# Redesigning an antibody Fv against a KilA-N domain protein

The target is a KilA-N DNA-binding domain-containing protein from Pseudomonadaceae.

Target sequence: MSTVDPITFAGTETLSLRQLDELNGLPKGTNFRWFKVCEADLVERVDYFLLPADEHQELIDRLKADGRIYPSTRHLLLLTRRGYQQLRQRSLS

Starting Fv, with heavy chain (HC) and light chain (LC) each numbered sequentially: VH: EVQLQQSGAELVRPGALVKLSCKASGFTLTKYILHWVKQRPEQGLELIGWIVPKDGYTIYDPKFQDKASITADTSSNTAYLQLSSLTSEDTAVYYCARLGSRSTFYWGQGTTLTVSS VL: DIKMTQSPSSMSASLGESVTITCKASRDLVNLLSWYQQKPWKSPKTLIYYAKSLADGVPSRFSGSGSGQDYSLTISSLESDDTATYYCLQLYDLLITFGSGTKLELK

Modelled complex:
Amino acid sequence: MSTVDPITFAGTETLSLRQLDELNGLPKGTNFRWFKVCEADLVERVDYFLLPADEHQELIDRLKADGRIYPSTRHLLLLTRRGYQQLRQRSLS
Amino acid sequence: EVQLQQSGAELVRPGALVKLSCKASGFTLTKYILHWVKQRPEQGLELIGWIVPKDGYTIYDPKFQDKASITADTSSNTAYLQLSSLTSEDTAVYYCARLGSRSTFYWGQGTTLTVSS
Amino acid sequence: DIKMTQSPSSMSASLGESVTITCKASRDLVNLLSWYQQKPWKSPKTLIYYAKSLADGVPSRFSGSGSGQDYSLTISSLESDDTATYYCLQLYDLLITFGSGTKLELK
């Protein structure tokens, strides 16, 4: 993880969709599409956190200012290590 | 309608083993995290642990790691709490609770366990 | 371990009054704190989630405030139905912890 600065949330290290797309050299939106494909098989709080804008605006604004999430982010999606492993499995198929 | 129906009250002797159940209706356990919580009248609420029923992944509060065993049976949509080597300190109401969206819980009605000589 | 210090442990108040219950955490919870109401012989009921958001069906006289390590539940215009024990709960850590509870009785 040479340039990634994980986001600590709920006592867990997480990565945003932007961080995952950039870490893997993928176009914007790639990991979001994979998330939507496997969302039904993921467990919130174990595999991902979905943080609504109206309840987490201060954090979202700070992460946008830091460049760690896309400026277009409305609801913040954070993937745990376990959740990212699920997305990676889908990307190989 | 979402419901968590817990098994009935238990009266048991010290040293015994008991298995409490929590049956879900109106939703499937495989999508959620299920918690077990102990409440003694003057001690408040304590987490025992939780399970991801989809794959059996469990986490226990260290205080209960040698006391409790949490399992789930997805075919019956039921979670279980097993308590071993019972003492009077285990006398309590035990709740199961589903953690849902927005980090909110749906609670079962509770099961009273009394450990008495 | 995240310690939750809830105060007061008990209180009495009159109908129509406003009361405030506080909860202090041993670390920043990033608003991952909830407030619950429990009446005798009943399971807990969610009042507030994400520190400030009102749960569905809860009267607006309940409100949550605070951030970081310090959170409060305020109940305005107390009604007799508000006699209960109130708990805060942190959901920041995967091993959730509860405040010790505040027993509210109406005079």

Every structure and binding outcome here is a computed prediction, and none has been measured.

## Design 1: HC Y32F and HC D55M

With HC Y32F and HC D55M, predicted affinity decreases relative to the starting Fv. HC Tyr32 only grazes target Val43, whereas HC Asp55 forms a salt bridge with target Arg82. Methionine cannot pair charges, which may explain the loss, but the variant has no reliable pose to inspect. The starting Fv remains the current lead.

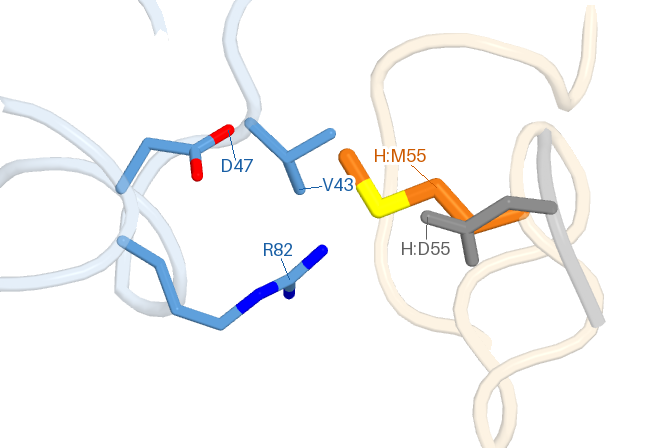
HC D55M with target Val43, Asp47 and Arg82, showing the old side chain in gray, the new in orange and the target in blue. Dashes in these pictures mark polar contacts in a single prediction; some don't hold up in repeat predictions, and the text doesn't count them.

## Design 2: HC G56S, HC L99E and LC D93Y

Predicted affinity increases with HC G56S, HC L99E and LC D93Y, and all three carry forward. In CDR-H3, HC Leu99 merely rests against target Arg45, while glutamate forms a salt bridge with it. In CDR-L3, LC Tyr93 retains the backbone hydrogen bond to that arginine and adds packing against target Ala10. Either could contribute. HC position 56 makes no lasting contact before or after.

Elsewhere, HC Lys54 gains a hydrogen bond to target Gln86 and HC Tyr57 settles against target Val46, while HC Lys31 loses its hydrogen bonds to the target backbone.

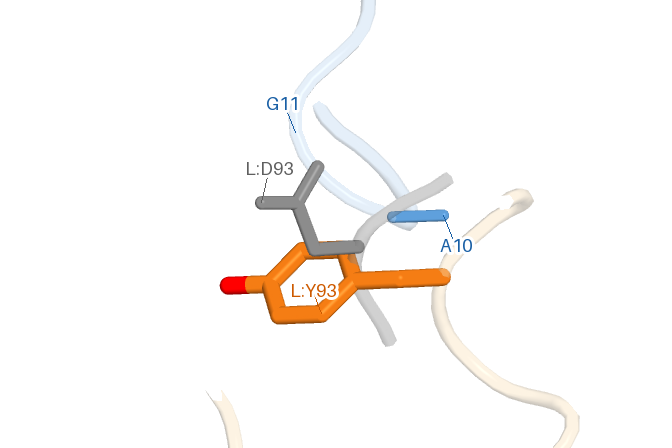
LC D93Y with target Ala10 and Gly11.

## Design 3: LC L32Y and LC L91I

Combining LC L32Y with LC L91I increases predicted affinity, making this the current lead. LC Leu32, in CDR-L1, lies against target Phe9 and Leu51. Tyrosine keeps Phe9 and trades Leu51 for His56, where it both packs and hydrogen-bonds. A ring with a polar tip suits these aromatic neighbours.

LC Ile91 meets target Arg45 just as leucine does, so the tyrosine is the likelier contributor, though it is not tested alone. The gain comes despite lost hydrogen bonds from HC Arg102, LC Val30 and LC Asn31.

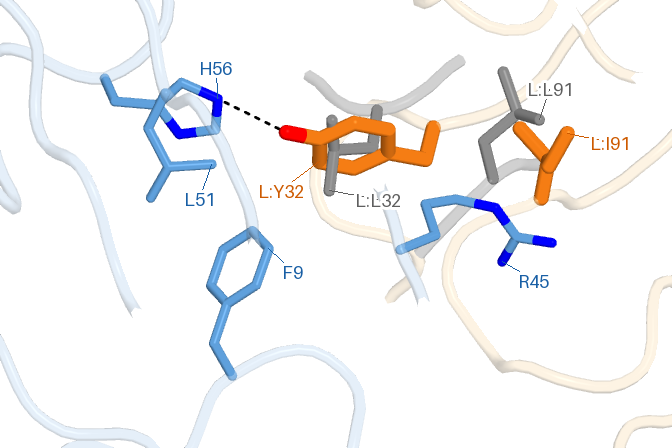
LC L32Y and LC L91I with target Phe9, Arg45, Leu51 and His56.

## Design 4: HC V52I, LC Y32F and LC Y92S

HC V52I, LC Y32F and LC Y92S together decrease predicted affinity sharply. Lacking the hydroxyl, LC Phe32 leaves target His56 for Leu51, though it keeps Phe9. LC Tyr92 covers target Phe9 and Ala10 and hydrogen-bonds to the Ala10 backbone, whereas serine only brushes Ala10. HC Ile52 adds target Val46 to its contact with Val43, but the light-chain losses probably outweigh this. The current lead stands.

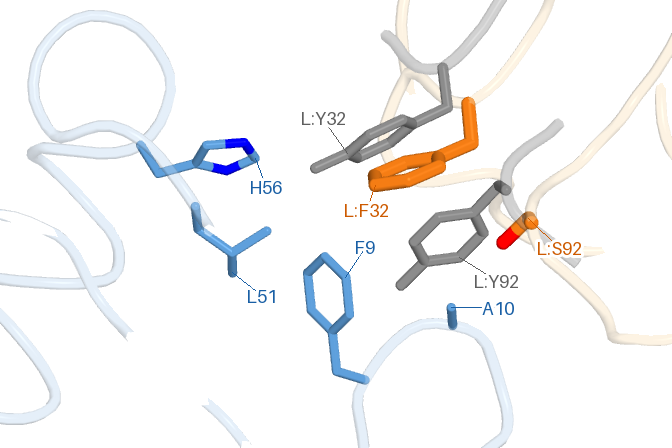
LC Y32F and LC Y92S with target Phe9, Ala10, Leu51 and His56.

## Design 5: LC Y50R and LC I91M

After LC Y50R and LC I91M, predicted affinity is essentially unchanged. LC Tyr50, in CDR-L2, lies against target Glu55 and His56 and hydrogen-bonds to the Glu55 backbone. Arginine exchanges all this for a salt bridge with Glu55. LC Met91 keeps the backbone hydrogen bond to target Arg45, while LC Leu94 takes over the packing there. These trades may cancel, and neither change is kept.

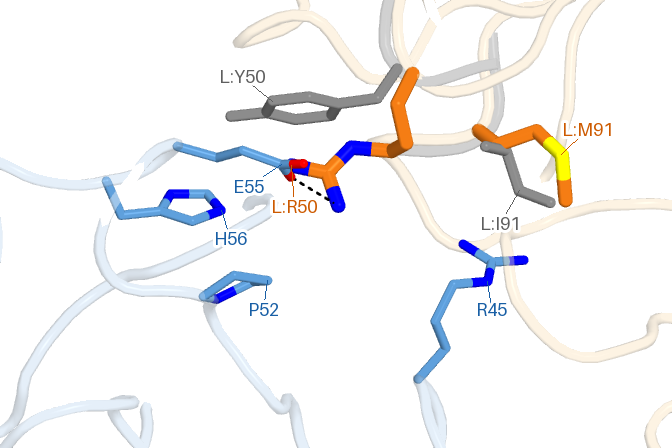
LC Y50R and LC I91M with target Arg45, Pro52, Glu55 and His56.

## Design 6: HC R102F and LC I96F

A large decrease in predicted affinity follows HC R102F and LC I96F, and both are discarded. HC Arg102 has no persistent contact at this stage, and LC Ile96 only skims target Arg45. Neither phenylalanine finds a partner. HC Lys54 loses target Gln86 and LC Ile91 stops packing against Arg45, so the rings may disturb nearby loops. The direct contacts do not explain a drop this large.

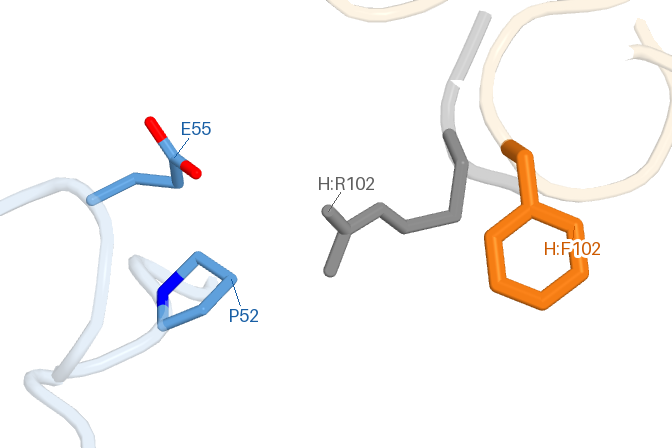
HC R102F with target Pro52 and Glu55.

## Design 7: HC R102K and LC Y93L

Predicted affinity decreases with HC R102K and LC Y93L. Neither residue at HC position 102 holds a steady contact. LC Tyr93 spans target Ala10 and Gly11, while the smaller leucine reaches only Ala10, although the backbone hydrogen bond to target Arg45 survives. LC Tyr32 also loses its hydrogen bond to target His56, as LC Asn31 gains one to Glu55. Thinner coverage of the target loop may contribute, and design 3 remains the current lead.

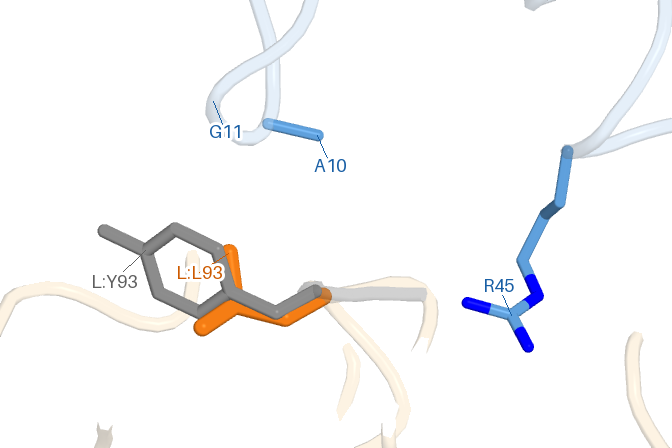
LC Y93L with target Ala10, Gly11 and Arg45.

## Design 8: LC Y50F and LC S53Y

The pair LC Y50F and LC S53Y increases predicted affinity and gives a new current lead. LC Phe50 still lies against target Glu55 but gives up the backbone hydrogen bond and the His56 contact. LC Ser53 has by now lost its starting hydrogen bond to Glu55, and the longer tyrosine restores it. The two rings may share the work well, one packing and one bonding, but their effects cannot be separated.

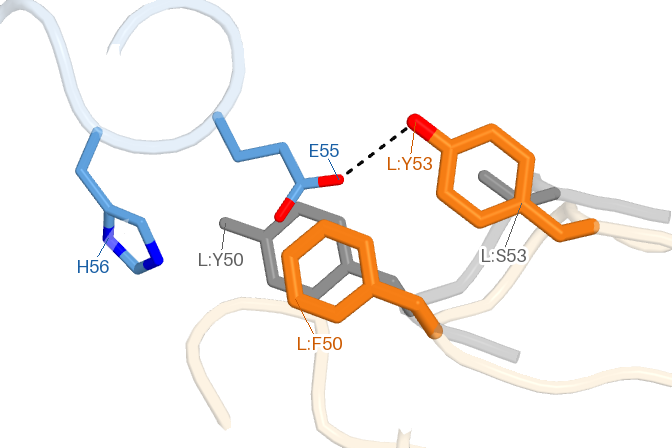
LC Y50F and LC S53Y with target Glu55 and His56.

## Design 9: HC Y57S and LC Y92P

With HC Y57S and LC Y92P, predicted affinity decreases steeply, so neither is retained. HC Tyr57, in CDR-H2, rests on target Val46 and Arg82, while serine offers only a hydrogen bond to Arg82. Proline removes the hold of LC Tyr92 on target Phe9 and Ala10, leaving glancing contacts, and LC Tyr32 slips off target His56. As in design 4, losing aromatic surface appears costly.

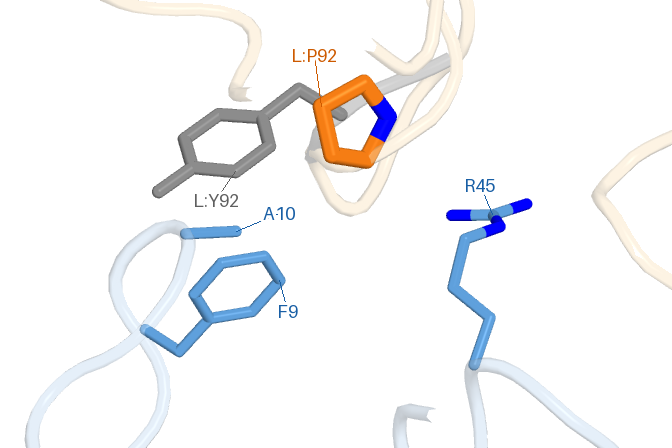
LC Y92P with target Phe9, Ala10 and Arg45.

## Design 10: HC L29F and HC S103H

HC L29F and HC S103H leave predicted affinity about level. HC position 29 has no steady contact with either side chain. HC His103 reaches target Arg45, which serine does not, and HC Lys31 regains hydrogen bonds to the backbone of target Glu39 and Leu42. Extra contacts do not guarantee a better prediction, and the current lead is kept.

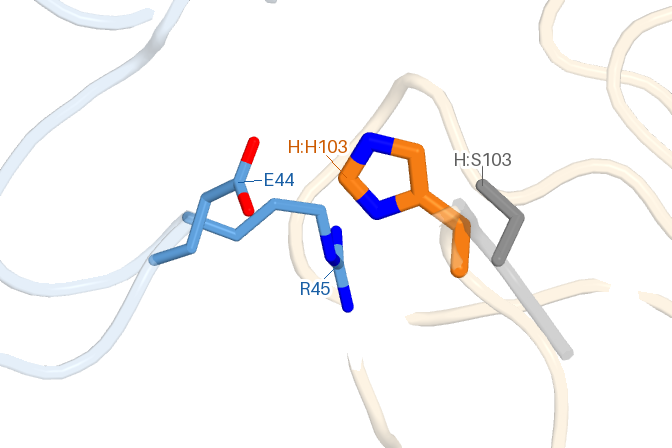
HC S103H with target Glu44 and Arg45.

## Design 11: HC R102K and LC Y53R

Predicted affinity holds steady with HC R102K and LC Y53R. In the current lead, HC Arg102 now forms a salt bridge with target Glu55, which the shorter lysine fails to maintain. Meanwhile, LC Arg53 replaces the tyrosine's hydrogen bond with salt bridges to target Asp54 and Glu55. One chain plausibly makes up for the other at this acidic patch. Neither change carries forward.

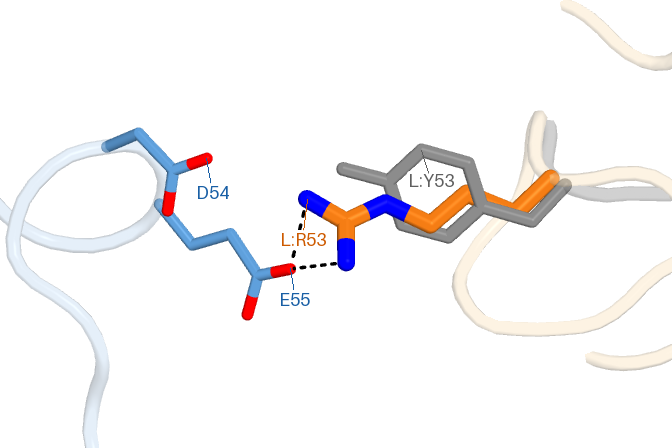
LC Y53R with target Asp54 and Glu55.

## Design 12: LC Y32I and LC L94G

Introducing LC Y32I and LC L94G decreases predicted affinity substantially. LC Ile32 retains target Phe9 but neither packs nor hydrogen-bonds with His56. LC Leu94 only lightly meets target Arg45 and Val46, and glycine gains a backbone hydrogen bond to Arg45, though it may loosen the loop. Further away, LC Tyr53 loses its hydrogen bond to target Glu55. The result fits a preference for tyrosine at LC position 32 without isolating it, and both changes are dropped.

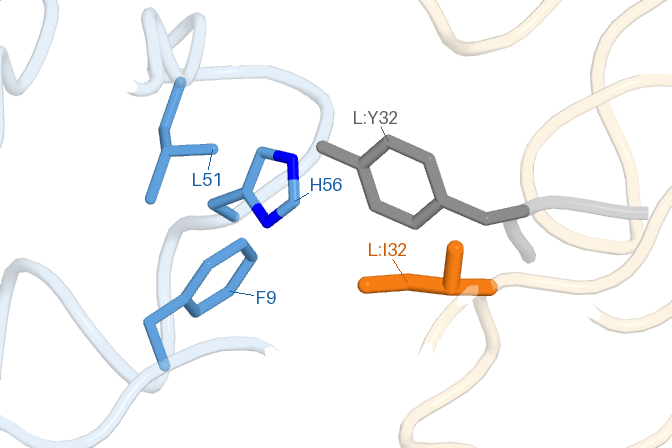
LC Y32I with target Phe9, Leu51 and His56.

## Design 13: HC D55N, HC R102H and LC Y53F

Under HC D55N, HC R102H and LC Y53F, predicted affinity decreases greatly. The variant cannot be placed with confidence, so only chemistry can guide us. Asparagine lacks the charge that pairs HC Asp55 with target Arg82. Histidine is mostly neutral and phenylalanine has no hydroxyl, so both links to target Glu55 are also at risk. The current lead is unchanged.

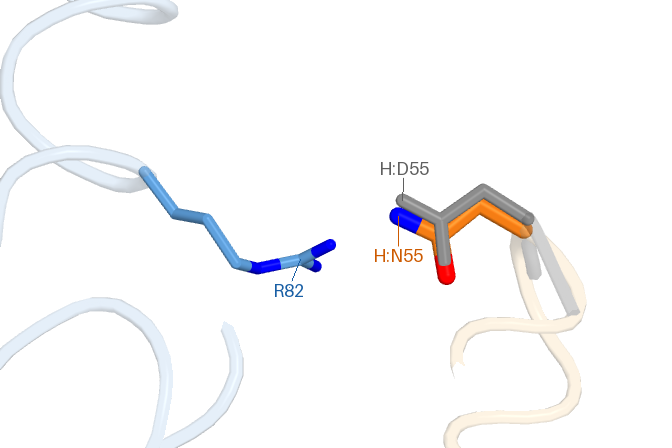
HC D55N with target Arg82, with the variant laid onto the earlier design's pose.

## Design 14: HC R102K, LC Y53S and LC I91L

The combination of HC R102K, LC Y53S and LC I91L decreases predicted affinity and is set aside. HC Lys102 again misses target Glu55, but unlike the arginine of design 11, LC Ser53 supplies no replacement. That contrast suggests Glu55 needs a polar partner that can reach it. LC Leu91 keeps its backbone hydrogen bond to target Arg45 but loses the packing, which may also count.

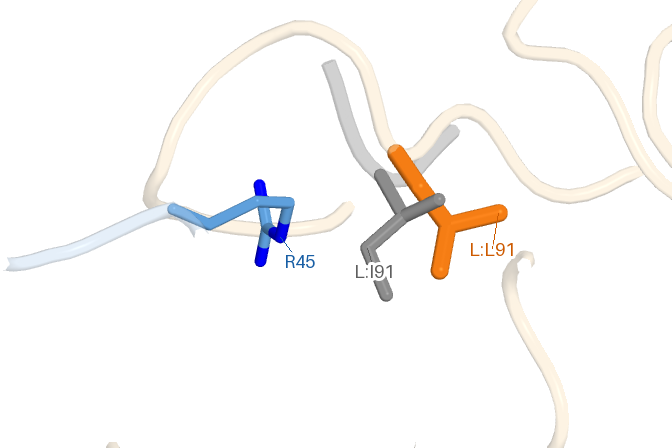
LC I91L with target Arg45.

## Design 15: HC R102E and LC F50N

Predicted affinity decreases when HC R102E joins LC F50N. Both positions lose their contact with target Glu55. Glutamate replaces the salt-bridging arginine with a charge that should repel this patch, and asparagine lacks the ring's packing surface. A new backbone hydrogen bond from LC Tyr92 to target Arg45 apparently cannot compensate, and the current lead stays.

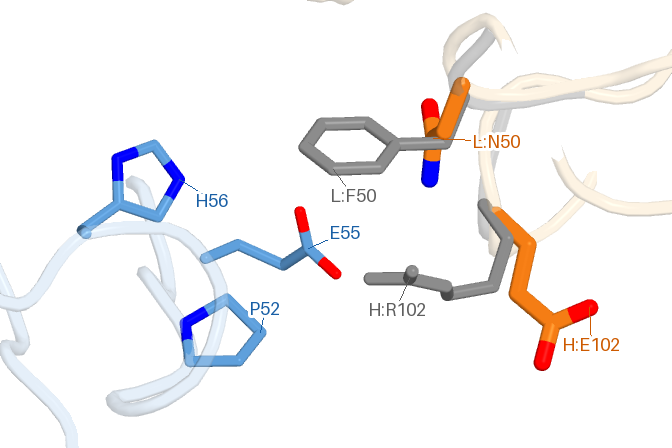
LC F50N and HC R102E with target Pro52, Glu55 and His56.

## Design 16: HC K54T and HC D55R

HC K54T with HC D55R produces a large decrease in predicted affinity. Threonine loses the hydrogen bond from HC Lys54 to the target Asp41 backbone. HC Arg55 takes over that bond, pairs with target Asp47 and touches Gln86. However, it forfeits the salt bridge with target Arg82 and sits near the like charge of Arg90. The charge reversal is a plausible cause, and neither change is kept.

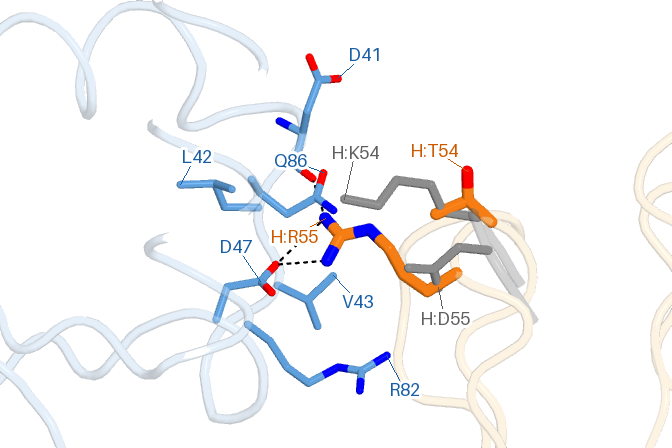
HC D55R and HC K54T with target Asp41, Leu42, Val43, Asp47, Arg82 and Gln86.

## The resulting Fv

Design 8 is the best overall, with a confidently modelled interface and far higher predicted affinity than the start. It carries HC G56S and L99E, plus LC L32Y, Y50F, S53Y, L91I and D93Y.

Final sequence: VH: EVQLQQSGAELVRPGALVKLSCKASGFTLTKYILHWVKQRPEQGLELIGWIVPKDSYTIYDPKFQDKASITADTSSNTAYLQLSSLTSEDTAVYYCAREGSRSTFYWGQGTTLTVSS VL: DIKMTQSPSSMSASLGESVTITCKASRDLVNYLSWYQQKPWKSPKTLIYFAKYLADGVPSRFSGSGSGQDYSLTISSLESDDTATYYCLQIYYLLITFGSGTKLELK

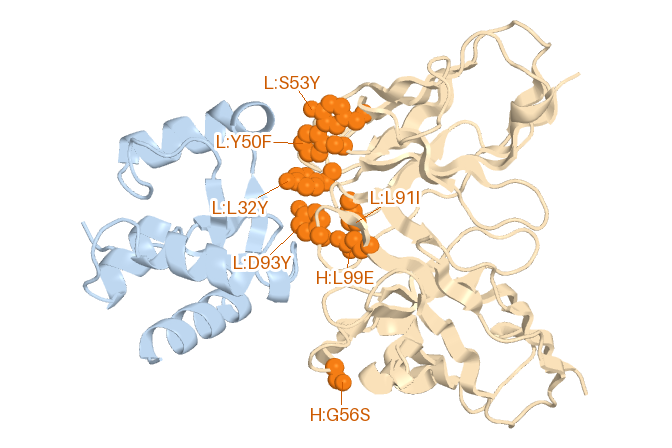
The final complex, with the target pale blue, the binder pale orange and side chains that differ from the start as orange spheres.

## What this target wants from a binder

Because the changes come in groups, these preferences are inferences. The predictions favor acidic partners for two target arginines: HC Asp55 for Arg82 and HC Glu99 for Arg45. The backbone at LC positions 91 and 93 also holds Arg45. Nearby, HC Ile33, Trp50, Val52 and Tyr57 provide hydrophobic cover for target Val43 and Val46, and HC Lys54 reaches the target Asp41 backbone.

Tyrosines are favored at LC positions 32, 92 and 93, where they cover target Phe9, Ala10 and Gly11, with LC Tyr32 also hydrogen-bonding to target His56. Target Glu55 suits long hydrogen-bond donors or positive charges, such as LC Tyr53 and HC Arg102, alongside packing from LC Phe50. Arginine at LC position 50 or 53 appears tolerable in the combinations tried.

The predictions argue against removing or reversing the charge at HC position 55, shrinking the contacting tyrosines, stripping the hydroxyl from LC Tyr32, or leaving target Glu55 without a polar partner.